# A Phenylalanine Among Arginines: Lecture Notes on One Binder Design Run

Start with a phenylalanine. It sits on a helix of the target with an arginine directly after it and another three residues before it, so one small patch offers both an oily ring and strong positive charge. Any binder that lands here has to deal with both.

The target is an AraC family transcriptional regulator from Pseudomonadota, and the sequence below may be only one of its domains. The binder is a 69-residue minibinder. Structures and binding changes alike are computed; no measurement has confirmed them.

Target sequence: MDPLSDVLSLSSVDGVLSARFEGRGAWSMRFPGYRHLKFGGVLQGAMWLWADETAATPVRLQVGDVYLLTSGHPYRTASAVDLSPIDGRAVFREGLGPDGVVRYGSEGDATVVTGGRFTFADDASGMLLGLLPPVVHIPATSPAAAPLRAALDFVGFETGANRPGARVMNGALGTLVLVHILRAHLISEDAMPGWLGALADPRIGPVLGLLHGDPARRWCVAEMARAAGMSRTAFNGRFIAKVGTSPLDYLIRWRMAVASAALRTGEQKLADIAVKVGYASESAFSMAFKRLHNESPGRHRSANRGRRDRTIGG

Starting binder: MIYKVSLDDIYEEMKDYTKNPDEEFKDFIEHYKKLFPDSFKSNGDLPEFVFDEEEYEEFLLHFNTSFAF

The predicted pose of the binder on its target:
């Protein structure tokens, strides 16, 4: 089983490629809070990056380094950490040229950054993104960095040109970049916290695969613990430490993610969806769904149908 | 080819990208009315931009750039 593929597939990851930034001299920008994920890579020079209004330590990014922003907090990018920021949105609005490059400053060597954003169709991404640091930094010296640099070159090639198939290409490049960032992060930290670390865990990882493969099964903690080769108490403690939730809470969240995807993509009856995700009745399913999503399954389907009817940029 | 993009569609798309959609929507629209003054139509029921294909591609570049980095 491959829980990473399961989560990404259910999340319907969509990548949007961006212009590139060229900053010269002293500069410092603040960007507001965002949804989903942002990513980028340094093609020339260096910059500092950190989540603003947090205790986070600024990260220095050098040529070939890649980053992923995960927390939705406002953030800072700067040539130096002690500079007062200006509004980054205004810099990008006012500095964007017809060649797709945002330019700031006029003197000195340029720092060149390219990137974009990822969006997700539903909350399945919450399981993936839980316990990730606000800034995921993949140094160019990382063994996994070469595929990311190649992927960023493809991103640069697609930016600013509307070629046939661009919508499909943007989605594919987004998924490719995201998978490689997550793989590189996985390799860089043997005991990393969060869901990615749980996937690599020799005891917990196989249990996640079992839960993903058969969410309708009436799992109990004792059965999950036996599959991990652990006592119930040790299993529960290790699962919570790695995944961030209890095993049964994780199963419920996975069931609701599968249900949410089915609501988004089809006309299946609520009763059929309930059975598919392991609920004996539509009523029990609807209560659990509403508890997690703060809306009924029917309303969730209607809201997502309306969203699919609106398009900007495909 | 002609592309119509309503202000409602822009706002709903922004809600998916930013935690501050009201502020960012206002700033975006004010800026891009200046950038595409002949494309903005406010007569009738719904304000919208009406673009040819080249203008639409430029609009998409600006829209996507606003929420990248």

The phenylalanine is the target's Phe92, and its neighbors are Arg89 and Arg93. Nearby strands add Leu17, Ala19, Phe21, Phe31 and Val113. Farther off, a tail segment presents Arg307, Arg310 and Ile312. In the starting model, binder helix 1 faces Arg35 and the tail, helix 2 faces Arg89 and Arg93, and helix 3 runs from the tail to the Phe92 patch.

Each round tests one or more substitutions on the template, meaning the best design so far. Try to guess each outcome before reading on.

## Round 1: F69R

Phe69 is the binder's last residue. In the template its ring packs against target Phe21, Phe31, Phe92 and Val113, while its backbone hydrogen-bonds to Tyr75. The substitution puts a long, positively charged side chain there.

For the binder carrying F69R, association with the target is predicted to be strongly disfavored relative to the template, which stays unchanged. The model finds no trustworthy placement for Arg69, so its new contacts can't be read. The likely reason is that a charged group is poorly suited to such oily surroundings.

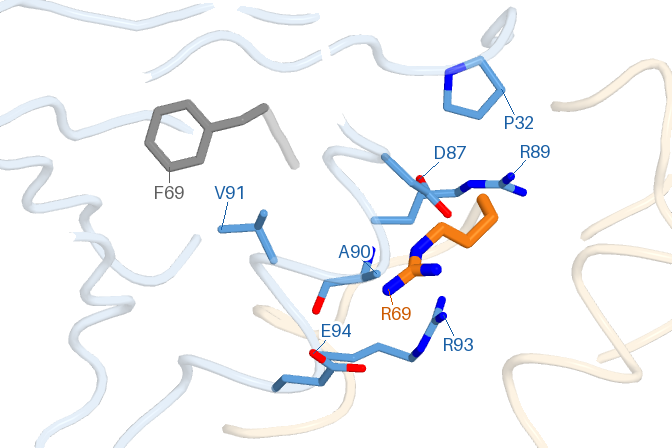
Close-up of F69R laid onto the earlier design's pose, with the old side chain in gray, the new one in orange, and target residues including Arg89, Arg93 and Glu94 in blue. Throughout, dashed lines are the polar contacts of just the one model drawn; the text counts only contacts that most of the models share.

## Round 2: E57L and F59M

Both positions are on helix 3. Glu57 hydrogen-bonds to target Asn162 and packs against it; Phe59 packs on target Ile312. The round makes 57 oily and swaps the ring at 59 for a flexible methionine.

With E57L and F59M together, this binder is predicted to grip the target worse, and the template stands. Leu57 and Met59 each keep only a faint touch on their old partners. Elsewhere, Leu61 picks up Leu96, but His31 loses its hydrogen bond to the backbone of Arg93. Leucine cannot replace glutamate's polar link to Asn162, which may contribute, but the two changes can't be separated.

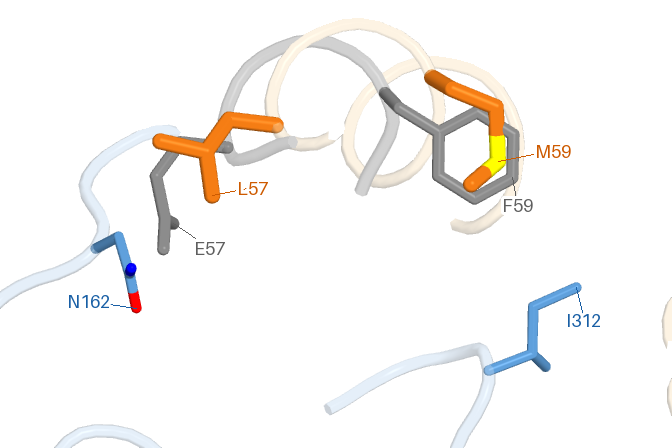
Close-up of E57L and F59M, with target residues Asn162 and Ile312.

## Round 3: E24D

Glu24, on helix 2, packs on target Arg89 and forms a salt bridge with it. Aspartate carries the same charge on a side chain one carbon shorter.

Let's talk about E24D as a whole: it is predicted to hurt binding to the target, and Glu24 stays in the template. Yet Asp24 still packs on Arg89 and keeps the salt bridge. Around it, Glu13 gains packing on Arg310, Leu61 on Leu96 and Phe69 on Met29, while Thr18 loses a backbone hydrogen bond to Arg35. These contacts don't clearly explain the drop. The shorter reach may be less favorable, but that is only a guess.

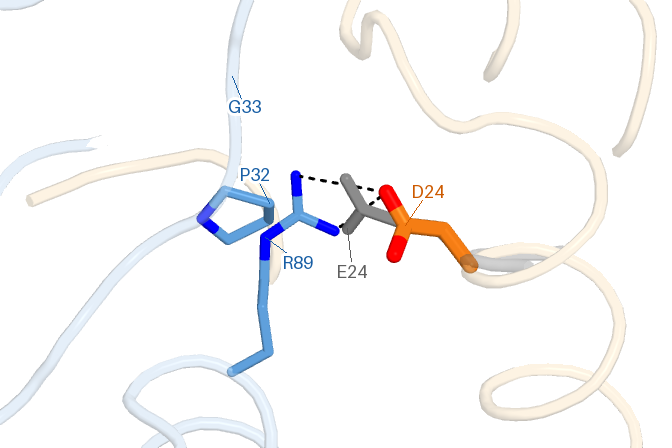
Close-up of E24D, with target residues Pro32, Gly33 and Arg89.

## Round 4: K19R

Lys19 lies in the loop after helix 1. It pairs backbone to backbone with target Gly33 and packs on Gly33, Tyr34 and Gly72. Arginine keeps the positive charge and adds bulk.

Entry note: the K19R variant of this binder is predicted to bind the target about as tightly as the template, so it is not carried forward. Arg19 keeps every old contact, and its side chain adds hydrogen bonds to the backbones of Tyr34 and Ser71. Against that, Thr18 loses its backbone bond to Arg35, Glu24 its packing on Arg89, and Leu60 its packing on Ile312. The gains and losses may roughly cancel.

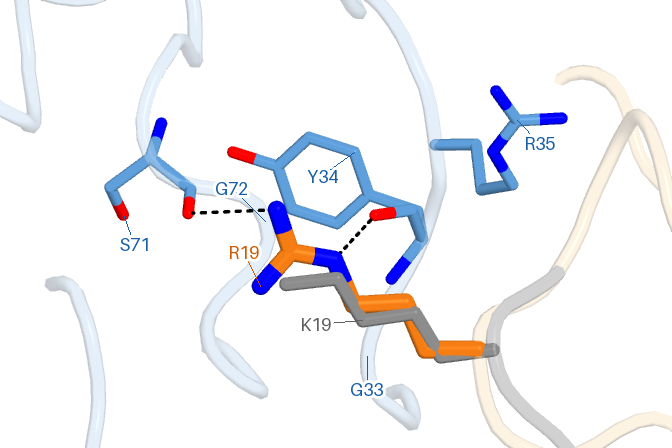
Close-up of K19R, with target residues Gly33, Tyr34, Arg35, Ser71 and Gly72.

## Round 5: E23N and E53Y

Glu23, on helix 2, forms a salt bridge with target Arg89. Glu53, on helix 3, has no steady contact with the target. One substitution removes a charge beside an arginine; the other puts an aromatic ring where nothing is being touched.

For the binder carrying E23N and E53Y, association is predicted to be on par with the template, which remains as it was. Asn23 makes no steady contact, and neither does Tyr53. Leu61 gains Leu96, and Leu60 loses Gly313. Arg89 still has Glu24 as a charged partner, which may be why losing one salt bridge costs so little here.

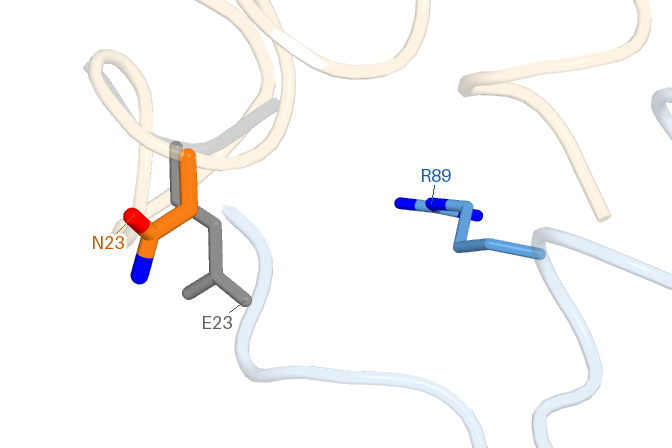
Close-up of E23N, with target residue Arg89.

## Round 6: D9N and D27V

Asp9, on helix 1, lightly touches target Arg310 and Ile312. Asp27, on helix 2, lightly touches Arg89 and Arg93. Both substitutions remove a negative charge close to arginines.

With D9N and D27V, this binder is predicted to grip the target better, and both changes enter the template. Asn9 now packs on Arg310, while Val27 only grazes Arg93. Glu13 gains a salt bridge with Arg310, and Tyr17 gains packing on target Leu17 and a backbone hydrogen bond to Arg117. Thr18, His31 and Leu60 each lose a contact. The new salt bridge may help, but nothing here shows which substitution matters.

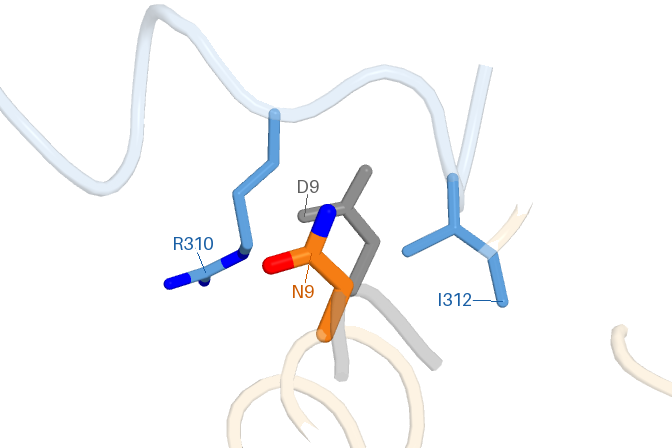
Close-up of D9N, with target residues Arg310 and Ile312.

## Round 7: N9D and F69E

This round restores aspartate at position 9, where Asn9 packs on target Arg310. It also replaces Phe69, which now packs on Phe21, Phe31, Phe92, Val113 and Gly115, with backbone hydrogen bonds to Lys38 and Tyr75. The newcomer at 69 is a negatively charged glutamate.

Let's talk about N9D with F69E: the pair is predicted to hurt binding badly, and the template keeps Asn9 and Phe69. Neither new residue settles into a reliable position, so there are no contacts to compare. The oily setting of position 69 probably suits a negative charge no better than a positive one, though N9D came along and its share is unknown.

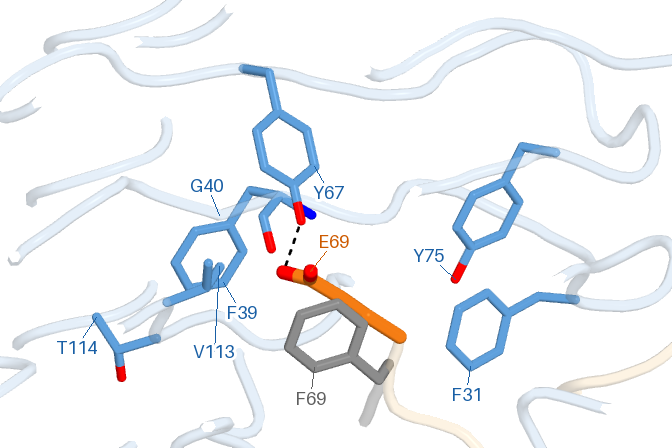
Close-up of F69E, with target residues including Phe31, Tyr67, Tyr75 and Val113.

## Round 8: Y17F and A68E

Binder Tyr17, on helix 1, packs on target Leu17 and Arg117, and its backbone hydrogen-bonds with Arg35 and Arg117. Ala68, near the end of helix 3, packs on target Leu17, Ser18 and Ala19. One substitution removes only a hydroxyl; the other turns a tiny side chain into a larger, charged one.

Entry note: the Y17F and A68E variant is predicted to bind the target far less tightly than the template, which is kept. Neither Phe17 nor Glu68 can be placed with confidence. Glutamate's size and charge are a plausible problem where alanine had fitted, but this round cannot rule out a cost from Y17F.

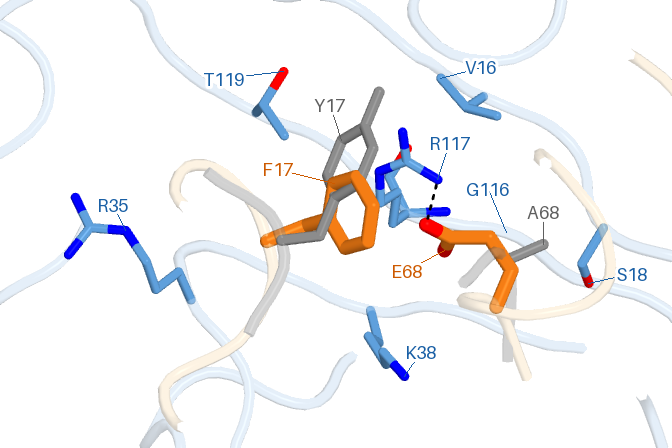
Close-up of Y17F and A68E, with target residues including Ser18, Arg35, Lys38 and Arg117.

## Round 9: E13Q

Glu13, on helix 1, forms a salt bridge with target Arg310 and packs on Ile312. Glutamine is nearly the same size but carries no charge.

For the binder carrying E13Q, association is predicted to be disfavored relative to the template, so Glu13 stays. Gln13 still packs on Ile312, and its side chain now hydrogen-bonds to the backbone of Arg310. Tyr17 loses its packing on target Leu17 and its backbone bond to Arg117, while Asn64 trades Leu17 for Val16 and gains a backbone bond to Arg117. The simplest inference is that a neutral side chain cannot replace the salt bridge.

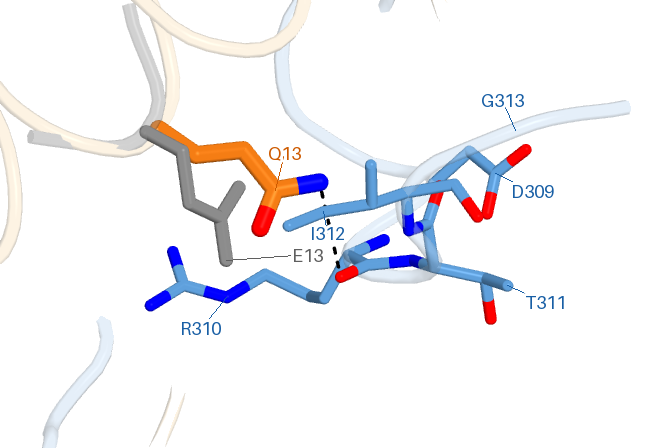
Close-up of E13Q, with target residues including Arg310, Thr311 and Ile312.

## Round 10: S66L

Ser66, on helix 3, meets the target only through a backbone hydrogen bond to Arg89. Leucine brings a larger, oily side chain to the same spot.

With S66L, this binder is predicted to grip the target better, and Leu66 joins the template. The backbone bond to Arg89 remains, and the new side chain packs on Arg89, Phe92 and Arg93. Thr65 also gains Ala19, while Phe67 loses a backbone bond to Arg117. As the only change in the round, S66L gets the credit, probably because it covers oily surface that serine left alone.

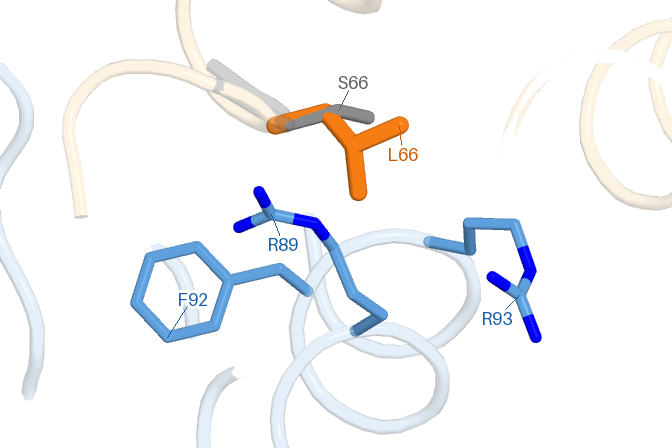
Close-up of S66L, with target residues Arg89, Phe92 and Arg93.

## Round 11: D52N and E57K

Asp52 lies in the loop before helix 3, and Glu57 is on that helix. In the current template neither has a steady target contact; Glu57's earlier link to Asn162 is no longer there. One substitution removes a negative charge, and the other reverses one.

Let's talk about D52N and E57K together: they are not predicted to change binding noticeably, and the template is unaltered. Asn52 and Lys57 also make no steady contact. Phe69 loses its backbone hydrogen bond to Arg89. With neither side chain at the interface, a small effect is unsurprising.

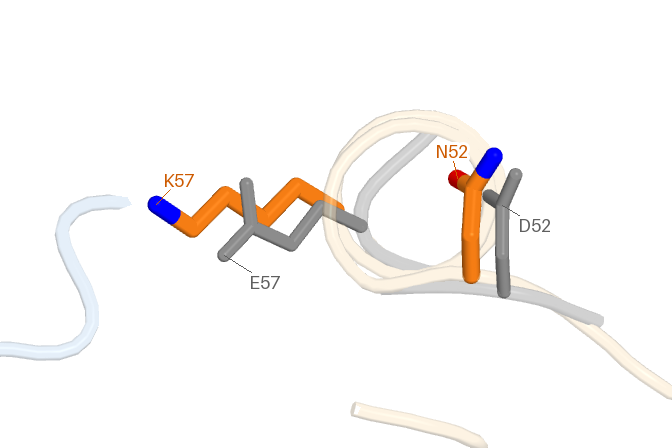
Close-up of D52N and E57K, where no target residue is close enough to be drawn.

## Round 12: F40Y

Phe40 sits in a loop without steady contact with the target. Tyrosine keeps the ring and adds a hydroxyl.

Entry note: the F40Y variant is predicted to bind the target about as tightly as the template, and Phe40 is retained. Tyr40 makes no steady contact either. The one listed difference is elsewhere: Lys19 loses its side-chain hydrogen bond to the backbone of Gly72. A modest change away from the interface gives little reason to expect more.

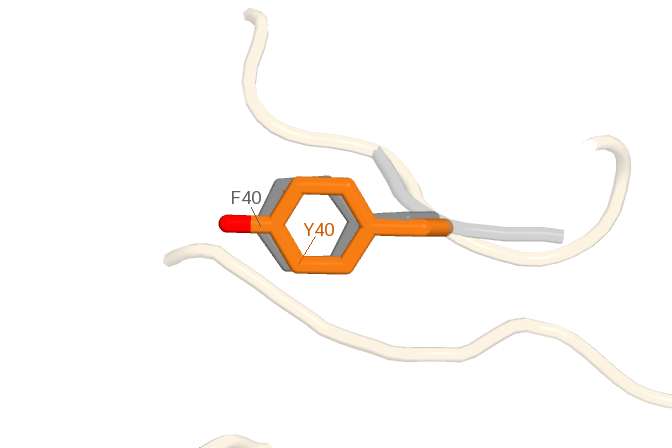
Close-up of F40Y, where no target residue is close enough to be drawn.

## Round 13: K26E

Lys26, on helix 2, has no steady target contact. Glutamate reverses its charge, which invites a question: does the target's positive character reach this far?

For the binder carrying K26E, association is predicted to be on par with the template, which keeps Lys26. Glu26 finds no steady partner, although Tyr56 gains a side-chain hydrogen bond to the backbone of Ile312. The position is probably too remote for its charge to count for much.

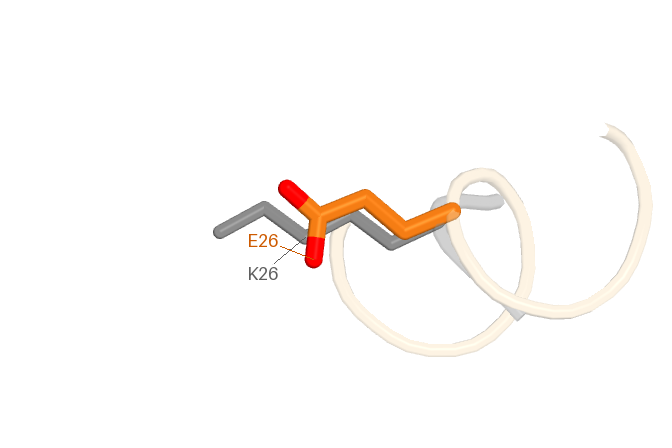
Close-up of K26E, where no target residue is close enough to be drawn.

## Round 14: N20E and D52N

Asn20, in the loop after helix 1, brushes target Pro32 and Gly33. Asp52 has no steady contact. The round adds a negative charge at 20 and removes one at 52.

With N20E and D52N, this binder is predicted to grip the target about the same, and neither change is adopted. Glu20 brushes the same two residues, and Asn52 still touches nothing steadily. Asp16 loses a backbone bond to Arg117, and Lys19 its side-chain bond to the backbone of Gly72. Position 20 gives the new charge no clear partner.

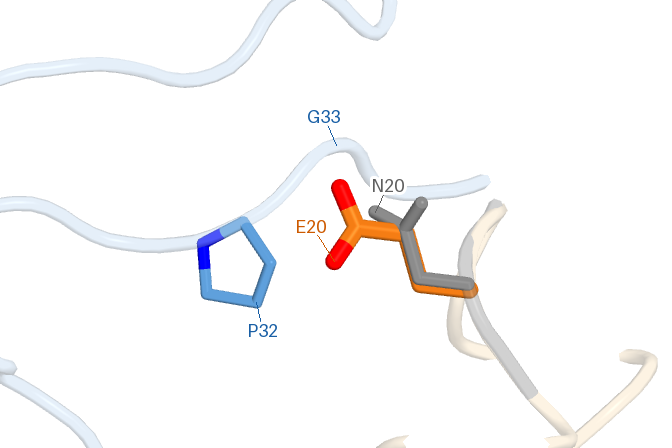
Close-up of N20E, with target residues Pro32 and Gly33.

## Round 15: F69L

Phe69 now packs on target Ala19, Phe21, Phe31, Phe92, Val113 and Gly115, and its backbone hydrogen-bonds to Lys38, Tyr75 and Arg89. Leucine is still oily, but smaller and without a ring.

Let's talk about F69L: it is predicted to hurt binding to the target, and Phe69 stays. Leu69 keeps Ala19, Phe21, Phe92 and Gly115 and adds Arg20, but loses Phe31 and Val113. Only the backbone bond to Tyr75 survives, and Leu66 no longer packs on Phe92 or Arg93. Leucine is probably too small to fill the space the ring had occupied.

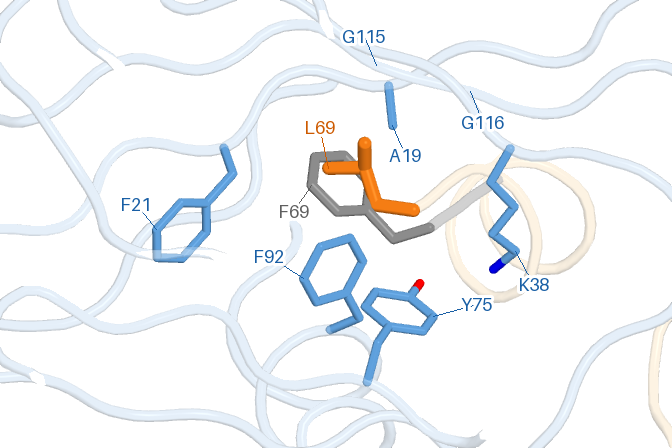
Close-up of F69L, with target residues including Ala19, Phe21, Tyr75 and Phe92.

## Round 16: E12Q and N20Q

Glu12, on helix 1, packs on target Arg310, and Asn20 still brushes Pro32 and Gly33. Glutamine removes the charge at 12 and lengthens the side chain at 20.

Entry note: the E12Q and N20Q variant is predicted to bind the target about as tightly as the template, so nothing changes. Gln12 still packs on Arg310, and Gln20 now packs on Pro32. Asp16, Thr65 and Phe69 each lose one contact. Arg310 retains other acidic partners on the binder, which may explain why the charge at 12 is expendable.

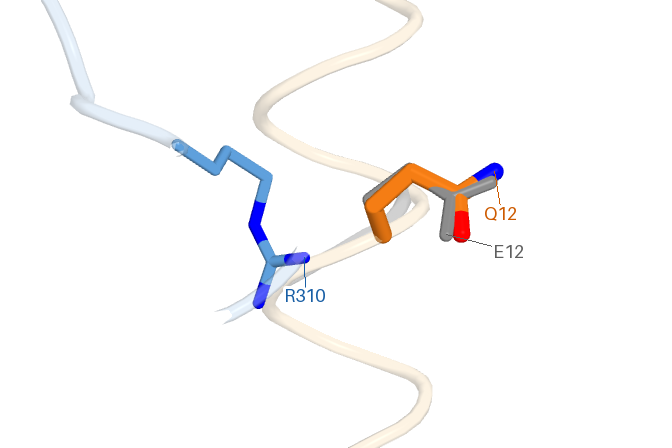
Close-up of E12Q, with target residue Arg310.

## The final design

The overall best is the template from Round 10: the starting binder with D9N, D27V and S66L. It is predicted to bind far better than the start, and its modelled interface is confident.

Final binder: MIYKVSLDNIYEEMKDYTKNPDEEFKVFIEHYKKLFPDSFKSNGDLPEFVFDEEEYEEFLLHFNTLFAF

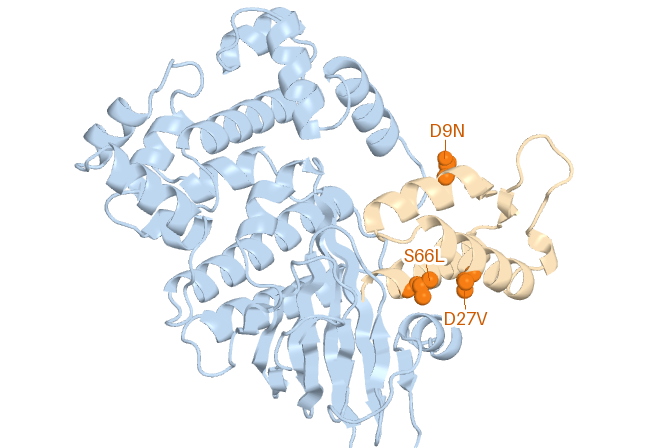
The whole final complex, with the target in pale blue, the binder in pale orange, and the side chains that differ from the start as orange spheres.

## What this target wants from a binder

The predictions favor a large aromatic side chain at position 69, set among the target's Phe21, Phe31, Phe92 and Val113. Leucine there is computed to be worse, and arginine much worse; glutamate also fared very badly, though alongside N9D. Next to it, position 66 favors an oily leucine over serine, covering Phe92 and its flanking arginines. Position 68 packs closely as alanine, and a large charged residue looks risky, though that test also included Y17F.

Around the arginines, acidic residues matter at particular positions. Glu13 is favored over glutamine opposite Arg310, and Glu24 over aspartate opposite Arg89, though the contacts don't explain the second preference. Not every nearby acid is needed: positions 12 and 23 tolerated neutral replacements in paired tests, and losing the acids at 9 and 27 together was predicted to help.

Phe59 packs on Ile312 and is a sensible residue to keep, though its only test was shared with E57L. Position 19 accepts lysine or arginine. Positions 20, 26, 40 and 52 appear tolerant and offer little predicted gain. Above all, the predictions advise against putting charge into the oily pocket, or shrinking the ring that fills it.